# Side-chain requirements of a minibinder for a plasmid activator protein

The target was the plasmid replication, integration and excision activator from Pseudonocardiales, and the sequence used may represent one domain of it. The starting design was an 88-residue minibinder. All structures and binding outcomes described here were computed, and none was measured experimentally.

Target sequence: MPIIPTRFAAEFGEVFPFGAFVLGVEPSIEFQSDPAAPKRQERDRETNELVWVVRALDANEEAARFGAEFKVKVAAPQQPVPPPKIQGFPYAPVEFEGLTITPYANNRGRIAHSFRAKGLKAPGGSKASRSANSEQKSAA

Starting design: GDDDDDEDVDPGNVLEILRPLAIAIYLAARREAGDGDEEKLNAVLERRVARFVRRQFGDDDDEEETYQDYFILLRIIFILIRQYVRSQ

The predicted pose of the binder on its target:
């Protein structure tokens, strides 16, 4: 039986057309039923790399009013370093490379999502320089 | 907690369900809009996708937590449609 994929690749600008900002980066800690147990950082099952959680804020003002924070898991041997801040702006803008989305049914029976990425980069020419992603894909 | 994994208790593959549904929505919208009218197709698509997504959240008791899930699901459906169209 062929393996049916549970996640799909998506272009960052299609998911977050207004971009995103990094709020923080922290290790992804394995769930432990015993709170006194030593904490262990999650490792990616395919690469055995450490997994990090990047907390991010959707730059879409509409989303910010209703909980714009989202999380992206990144497997990397060292803690990812956010891109540099733009001068005169208090937050580090970010794009996620190799973004994938896994839709799933949560314990309330609703469709939820999770994000994973291969890495972080500064917005270089897909969002910050073009305002809207659809305007740059064709001659208009 | 925010450590609920995207795959922890779901015995089914939700993407396996969503992709054919997104394609079916697109094909139905294309049939309704007719050939050659991209504005009408886009309008019908927006209506049909919104209806599908709203059914997933129609009895929403917690609008703040559900609002992001609603918008992301909308984007997921349109992305799946665009992937299908590109593959034709």
């Amino acid at each position: 039986m062929p393996i049916i994929p549970t996640r799909f690749a998506a272009e960052f600008g299609e998911v977050f057309p207004f971009g995103a900002f990094v709020l923080g980066v922290e290790p992804s800690i394995e769930f432990q039923s015993d709170p006194a147990a030593p904490k262990r950082q999650e490792r990616d099952r395919e690469t055995n790399e450490l997994v990090w959680v990047v907390r991010a804020l959707d730059a879409n003002e509409e989303a910010a009013r209703f909980g714009a924070e989202f999380k992206v898991k990144v497997a990397a041997p060292q803690q990812p370093v956010p891109p540099p801040k733009i001068q005169g702006f208090p937050y580090a803008p970010v794009e996620f490379e190799g973004l994938t989305i896994t839709p799933y049914a949560n314990n309330r029976g609703r469709i939820a999502h999770s994000f994973r990425a291969k890495g972080l980069k500064a917005p270089g020419g897909s969002k910050a320089s073009r305002s809207a992603n659809s305007e740059q894909k064709s001659a208009a | 907690g925010d450590d609920d994994d995207d795959e922890d208790v779901d015995p089914g593959n939700v993407l396996e369900i969503l992709r054919p549904l997104a394609i079916a929505i697109y094909l139905a919208a294309r049939r309704e809009a007719g050939d050659g009218d991209e504005e009408k197709l886009n309008a019908v698509l927006e209506r049909r996708v919104a209806r599908f997504v709203r059914r997933q959240f129609g009895d929403d008791d917690d609008e703040e937590e559900t609002y992001q899930d609603y918008f992301i699901l909308l984007r997921i459906i349109f992305i799946l449609i665009r992937q299908y169209v590109r593959s034709q």

The site combined loops near the target's N terminus, including I4 to A9, with strand residues such as I101, P103, I111 and H113. Much of this surface was nonpolar, although it also presented the charged E14, D58, R108 and R110. The binder met it mainly through the start of helix 1 and one face of helix 3. Each candidate was made from the running best and compared with it.

## Helix contacts with the target's strands and N-terminal region

The first candidate changed L to V at position 73, in binder helix 3, where leucine rested against target I111. When this substitution was introduced, the predicted complex was far weaker, and the starting design was retained. Valine still reached I111, but the salt bridge from binder D60 to target R110 disappeared, as did the contact of binder I72 with target F115. The shorter, β-branched side chain may have altered how the helix sat on the strands.

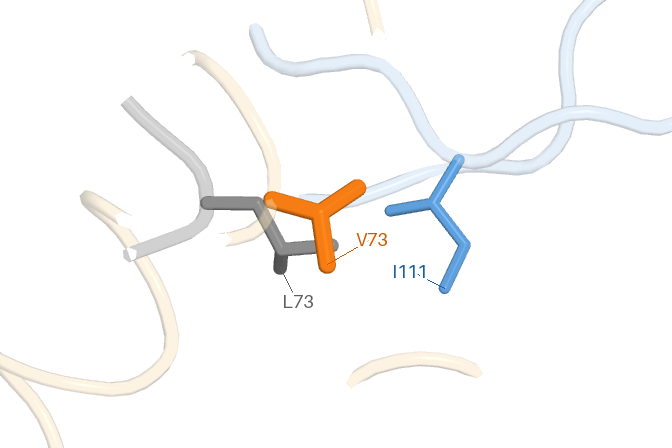
L to V at position 73 beside target I111, with the old side chain in gray, the new one in orange and the target in blue. Throughout, dashed lines are the polar contacts of just the one model drawn; the text counts only contacts that most of the models share.

The next candidate combined D to M at position 6 with R to Y at position 82. Binder D6, in the N-terminal loop, only grazed target Y104, whereas R82 in helix 3 formed a salt bridge with target E14. The paired change seemed to hurt predicted binding severely and was discarded. The binder could no longer be placed reliably on the target. Loss of the charge pair was a plausible cause, although this candidate alone could not separate the substitutions.

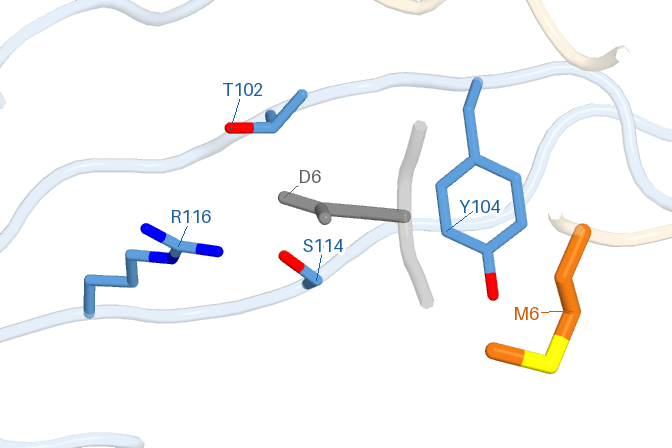
D to M at position 6, with the variant laid onto the earlier pose near target T102, Y104, S114 and R116.

In binder helix 1, L to K at position 15 replaced a leucine nestled among target T6, R7, F8 and P103. Predicted binding suffered greatly, and leucine stayed. No dependable bound arrangement emerged. Lysine probably suited the position poorly because it brought a positive charge next to the target's nonpolar F8 and P103 and its like-charged R7.

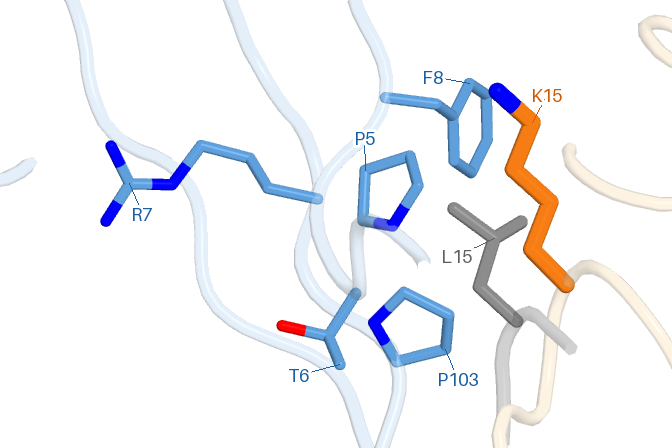
L to K at position 15, with target P5, T6, R7, F8 and P103.

R to Y at position 82 was then made alone, replacing the binder's partner for target E14. With tyrosine introduced, the modelled complex was far weaker, and the running best was unchanged. The bound geometry was again uncertain. This substitution was therefore sufficient to account for the earlier paired result, leaving the effect of methionine at position 6 unknown. A neutral, rigid ring presumably could not replace arginine's flexible reach and attraction to a carboxylate.

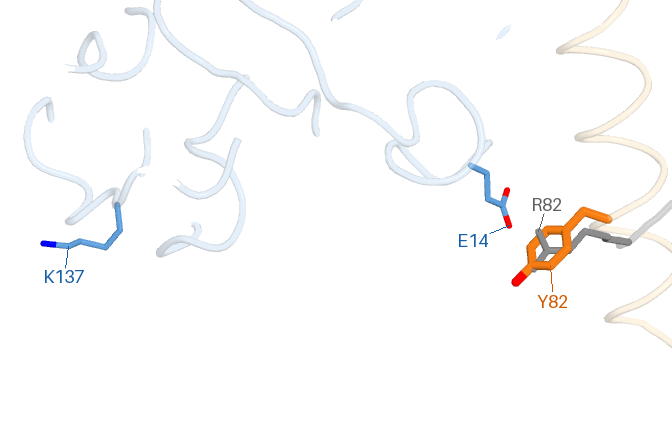
R to Y at position 82, with target E14 and K137.

Another candidate paired G to P at position 12 with I to V at position 76. Binder G12, in the loop before helix 1, had no persistent target contact, while I76 in helix 3 lay against target F8 and I101. The change seemed to help predicted binding, and both substitutions entered the running best.

Binder P12 made no lasting contact either, but V76 kept isoleucine's partners and added target H113. Binder L73 also reached H113, binder Q68 met target A68, and binder R75 gained target P17 while losing its salt bridge to target D58. The smaller valine may have let helix 3 settle closer, or proline may have stiffened the approach to helix 1. Neither could be credited separately.

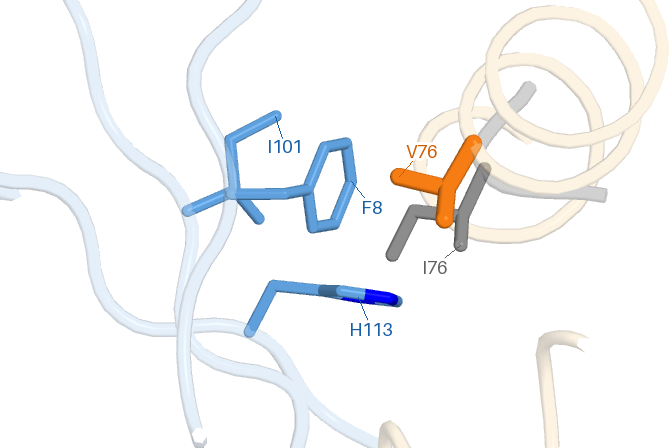
I to V at position 76, with target F8, I101 and H113.

## The acidic tail and the length of helix 3

D to G at position 5 and E to N at position 7 removed negative charges from the binder's N-terminal tail, where neither residue had a steady partner. Computed binding was essentially unaffected, and the pair was not kept. The replacements also stayed clear of the target, suggesting that these charges contributed little.

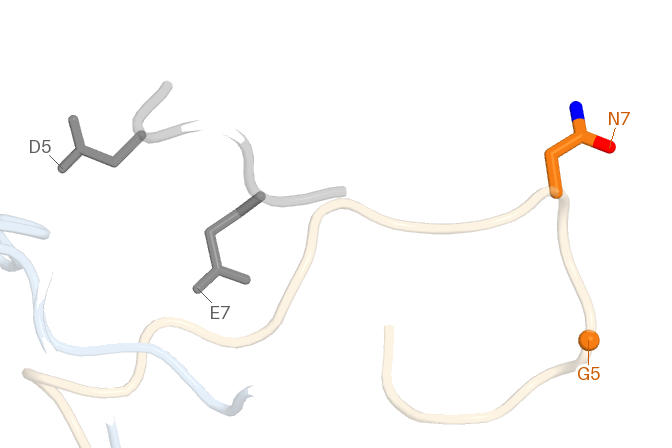
D to G at position 5 and E to N at position 7, with the old binder laid onto the new pose and no target residue near enough to draw.

Late in binder helix 3, Q to H at position 83 replaced a glutamine hydrogen-bonded to the backbone of target A9. When histidine was introduced, the predicted complex was scarcely different, so glutamine remained. Histidine only brushed target F8, A9 and E14, but binder R75 gained a hydrogen bond to the backbone of target V15 and recovered its salt bridge with target D58. Either the original bond mattered little or these gains offset its loss.

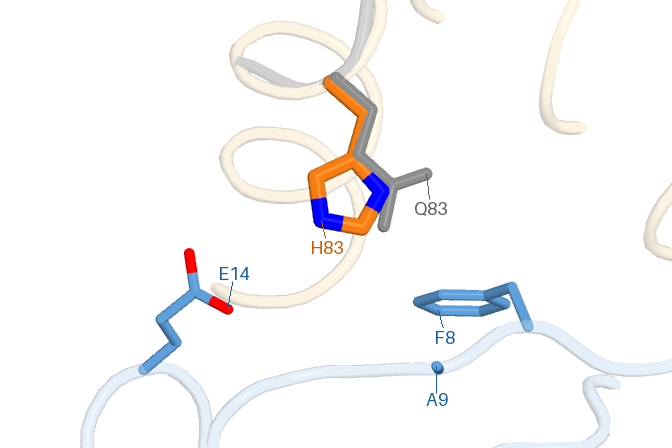
Q to H at position 83, with target F8, A9 and E14.

At the other end of that helix, E to D at position 64 accompanied Y to A at position 67. Both original residues touched target F66, and the tyrosine also lay against target E62 and A63, hydrogen-bonding to E62. The change seemed to do almost nothing to predicted binding and was not adopted. Neither shorter side chain held a contact, while binder T66 met target R110 and binder R75 again bonded to target V15 and D58. The patch around target F66 thus appeared dispensable, or at least readily compensated.

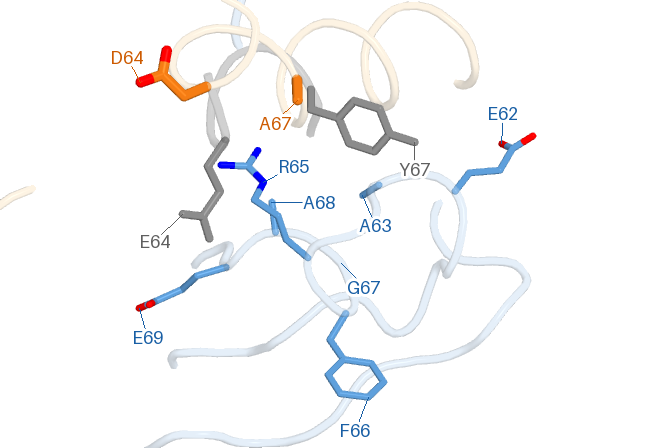
Y to A at position 67 and E to D at position 64, with target residues including E62, A63 and F66.

E to I at position 64 was next combined with I to W at position 79. Binder E64 touched target F66, and I79, further along helix 3, sat among target F8, A10, E14 and V15. For this pair, predicted binding suffered heavily, and the running best stood. The complex had no trustworthy geometry from which to read contacts. Tryptophan may have been too bulky for the space at position 79, but a contribution from position 64 could not be excluded.

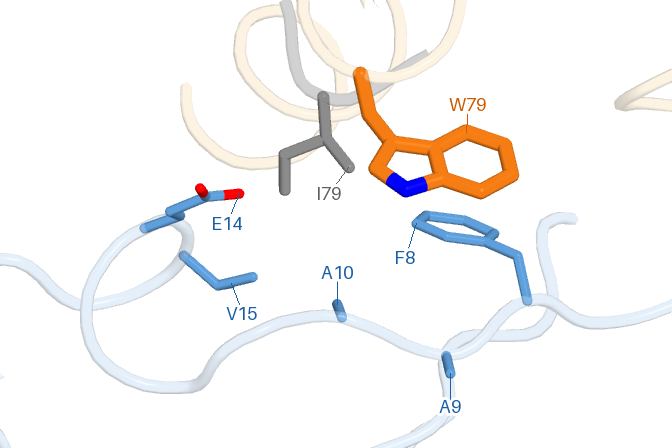
I to W at position 79, with target F8, A9, A10, E14 and V15.

## Around target F8 and P103, and the binder's N terminus

In helix 1, V to W at position 14 came with L to D at position 15. Binder V14 contacted target P103, Y104 and I111, and L15 contacted target T6, R7, F8 and P103. When both were replaced, the computed complex was much weaker, and the candidate was dropped.

Tryptophan kept valine's partners and added target A105. Aspartate retained T6 and made a main-chain hydrogen bond with P103, but no longer packed against R7, F8 or P103. Binder F57 gained target I111, while binder N13 lost target P5 and T6, and binder E16 lost target I4. Given the lysine result, losing the nonpolar leucine was the likelier cause, although tryptophan was never tested alone.

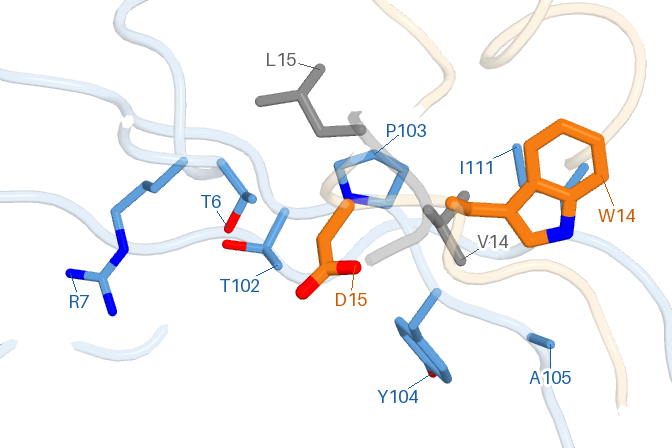
L to D at position 15 and V to W at position 14, with target residues including T6, R7, P103, Y104, A105 and I111.

D to Q at position 3 altered a binder tail residue that made only glancing contact with target R45. The change seemed to leave predicted binding about where it was and was not carried forward. Glutamine found no regular partner, consistent with a tail lying largely outside the interface.

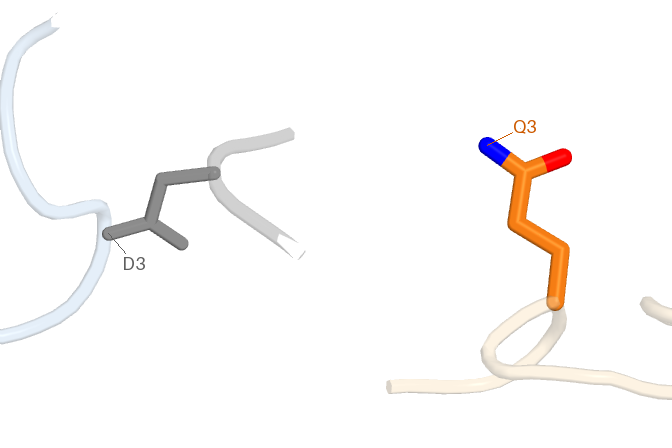
D to Q at position 3, with the old binder laid onto the new pose and no target residue within drawing range.

I to S at position 79 put a small polar group where binder isoleucine had met target F8, A10, E14 and V15. Here modelled binding suffered, and isoleucine was retained. Serine hydrogen-bonded to target E14, binder R86 formed a salt bridge with the same residue, and binder F71 reached target A63. These additions apparently did not repay the lost nonpolar packing. Together with the tryptophan candidate, this suggested a preference for a medium-sized hydrophobic residue.

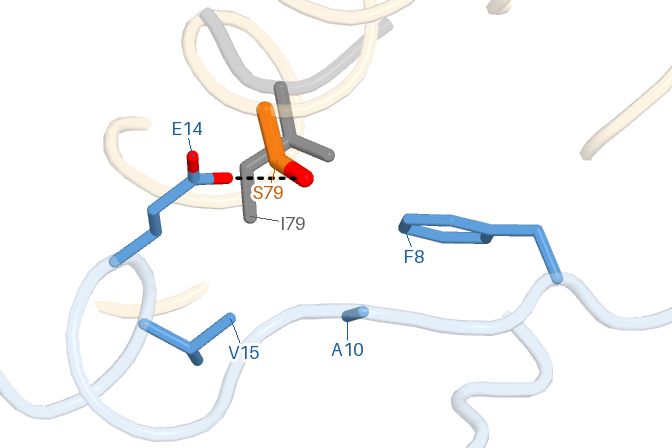
I to S at position 79, with target F8, A10, E14 and V15.

L to V at position 15 shortened the binder side chain lying among target T6, R7, F8 and P103 while keeping it nonpolar. With valine introduced, the complex was predicted to be far weaker, and leucine again stayed. No convincing placement of the binder was obtained. Charge alone could therefore not explain the sensitivity of this position, which probably also depended on leucine's length and shape.

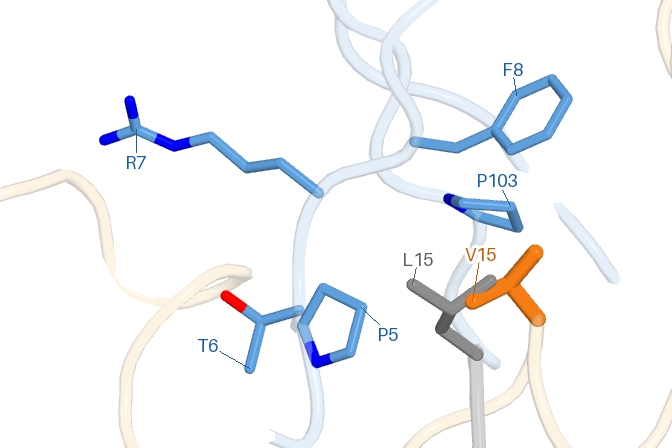
L to V at position 15, with target P5, T6, R7, F8 and P103.

## Early helix 3 and the segment before helix 1

Q to F at position 68 replaced a glutamine in binder helix 3 that rested on target A68. The change seemed to help in the predictions, and this candidate became the running best. The phenylalanine retained target A68 and extended to target F16, D58, F70 and F115, while binder R75 gained the hydrogen bond to the backbone of target V15. The ring probably filled an aromatic recess that the polar glutamine had left largely unused.

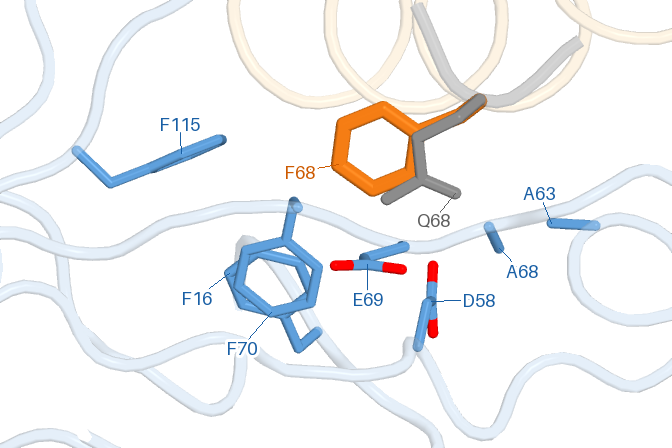
Q to F at position 68, with target residues including F16, D58, A68, F70 and F115.

G to N at position 1 changed the binder's first residue, which had no stable contact with the target. Predicted binding was practically unaffected, and glycine was kept. Asparagine likewise remained unengaged, as expected for a position away from the site.

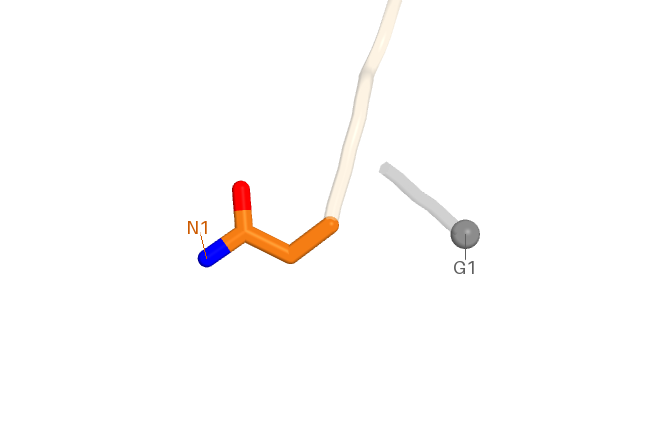
G to N at position 1, with the old binder laid onto the new pose and no target residue close enough to show.

N to D at position 13 was paired with L to V at position 80. Binder N13, just before helix 1, hydrogen-bonded to the backbone of target I4 and P5 and touched T6, while L80 in helix 3 leaned on target F8. When these substitutions were introduced, the modelled complex was far weaker, and neither was kept.

Aspartate touched P5 and bonded instead to the backbone and side chain of T6, and valine still met F8. Binder D69 gained bonds to target H113, but binder L15, E16 and F57 lost target R7, I4 and R110, respectively. Unlike asparagine, a charged aspartate side chain cannot donate hydrogen bonds to backbone carbonyls, which may have shifted the loop. Poorer packing by valine could also have contributed.

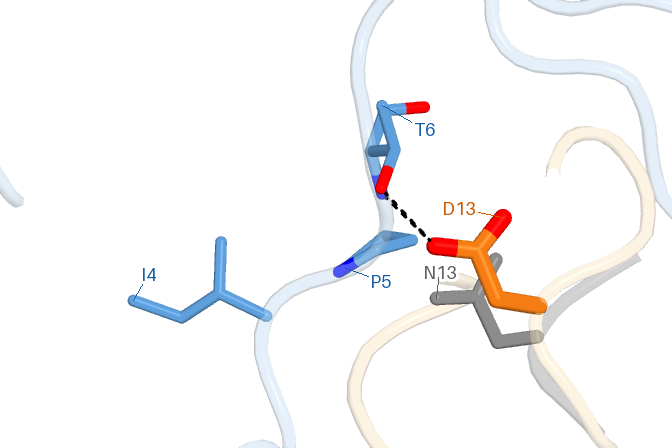
N to D at position 13, with target I4, P5 and T6.

## The interface as a whole

The best design overall carried G to P at position 12, I to V at position 76 and Q to F at position 68. Its predicted binding was far better than that of the starting design, and its interface was modelled with confidence.

Final design: GDDDDDEDVDPPNVLEILRPLAIAIYLAARREAGDGDEEKLNAVLERRVARFVRRQFGDDDDEEETYFDYFILLRVIFILIRQYVRSQ

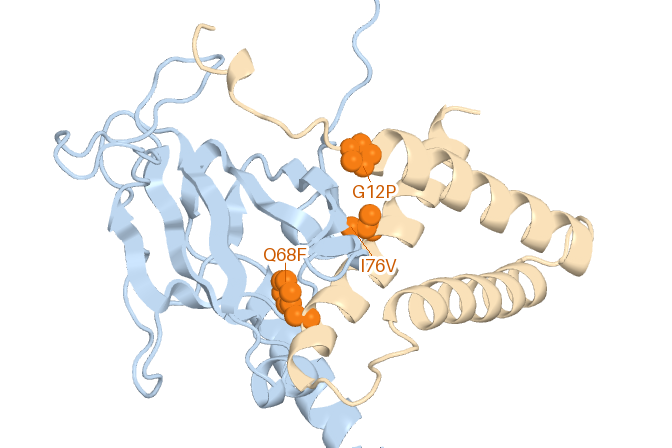
The final complex, with the target in pale blue, the binder in pale orange and the side chains that differ from the start as orange spheres.

The predictions favored closely fitted nonpolar side chains on the binder: leucine at 15 against target F8 and P103, leucine at 73 against target I111 and H113, isoleucine at 79 beside target A10 and E14, and phenylalanine at 68 among target F16, F70 and F115. Valine at 76 and proline at 12 were favored as a pair. Among polar residues, arginine at 82 was preferred opposite target E14, while the case for keeping asparagine at 13 and leucine at 80 rested on their joint replacement. The tail positions 1, 3, 5 and 7, along with 64, 67 and 83, tolerated some change without predicted benefit.

The predictions argued against charge at 15, shortening leucine to valine at 15 or 73, a small polar residue or possibly a very large one at 79, and replacing the salt-bridging arginine at 82 with tyrosine. They rewarded a binder that preserved these contacts and extended an aromatic ring into the target's phenylalanine cluster.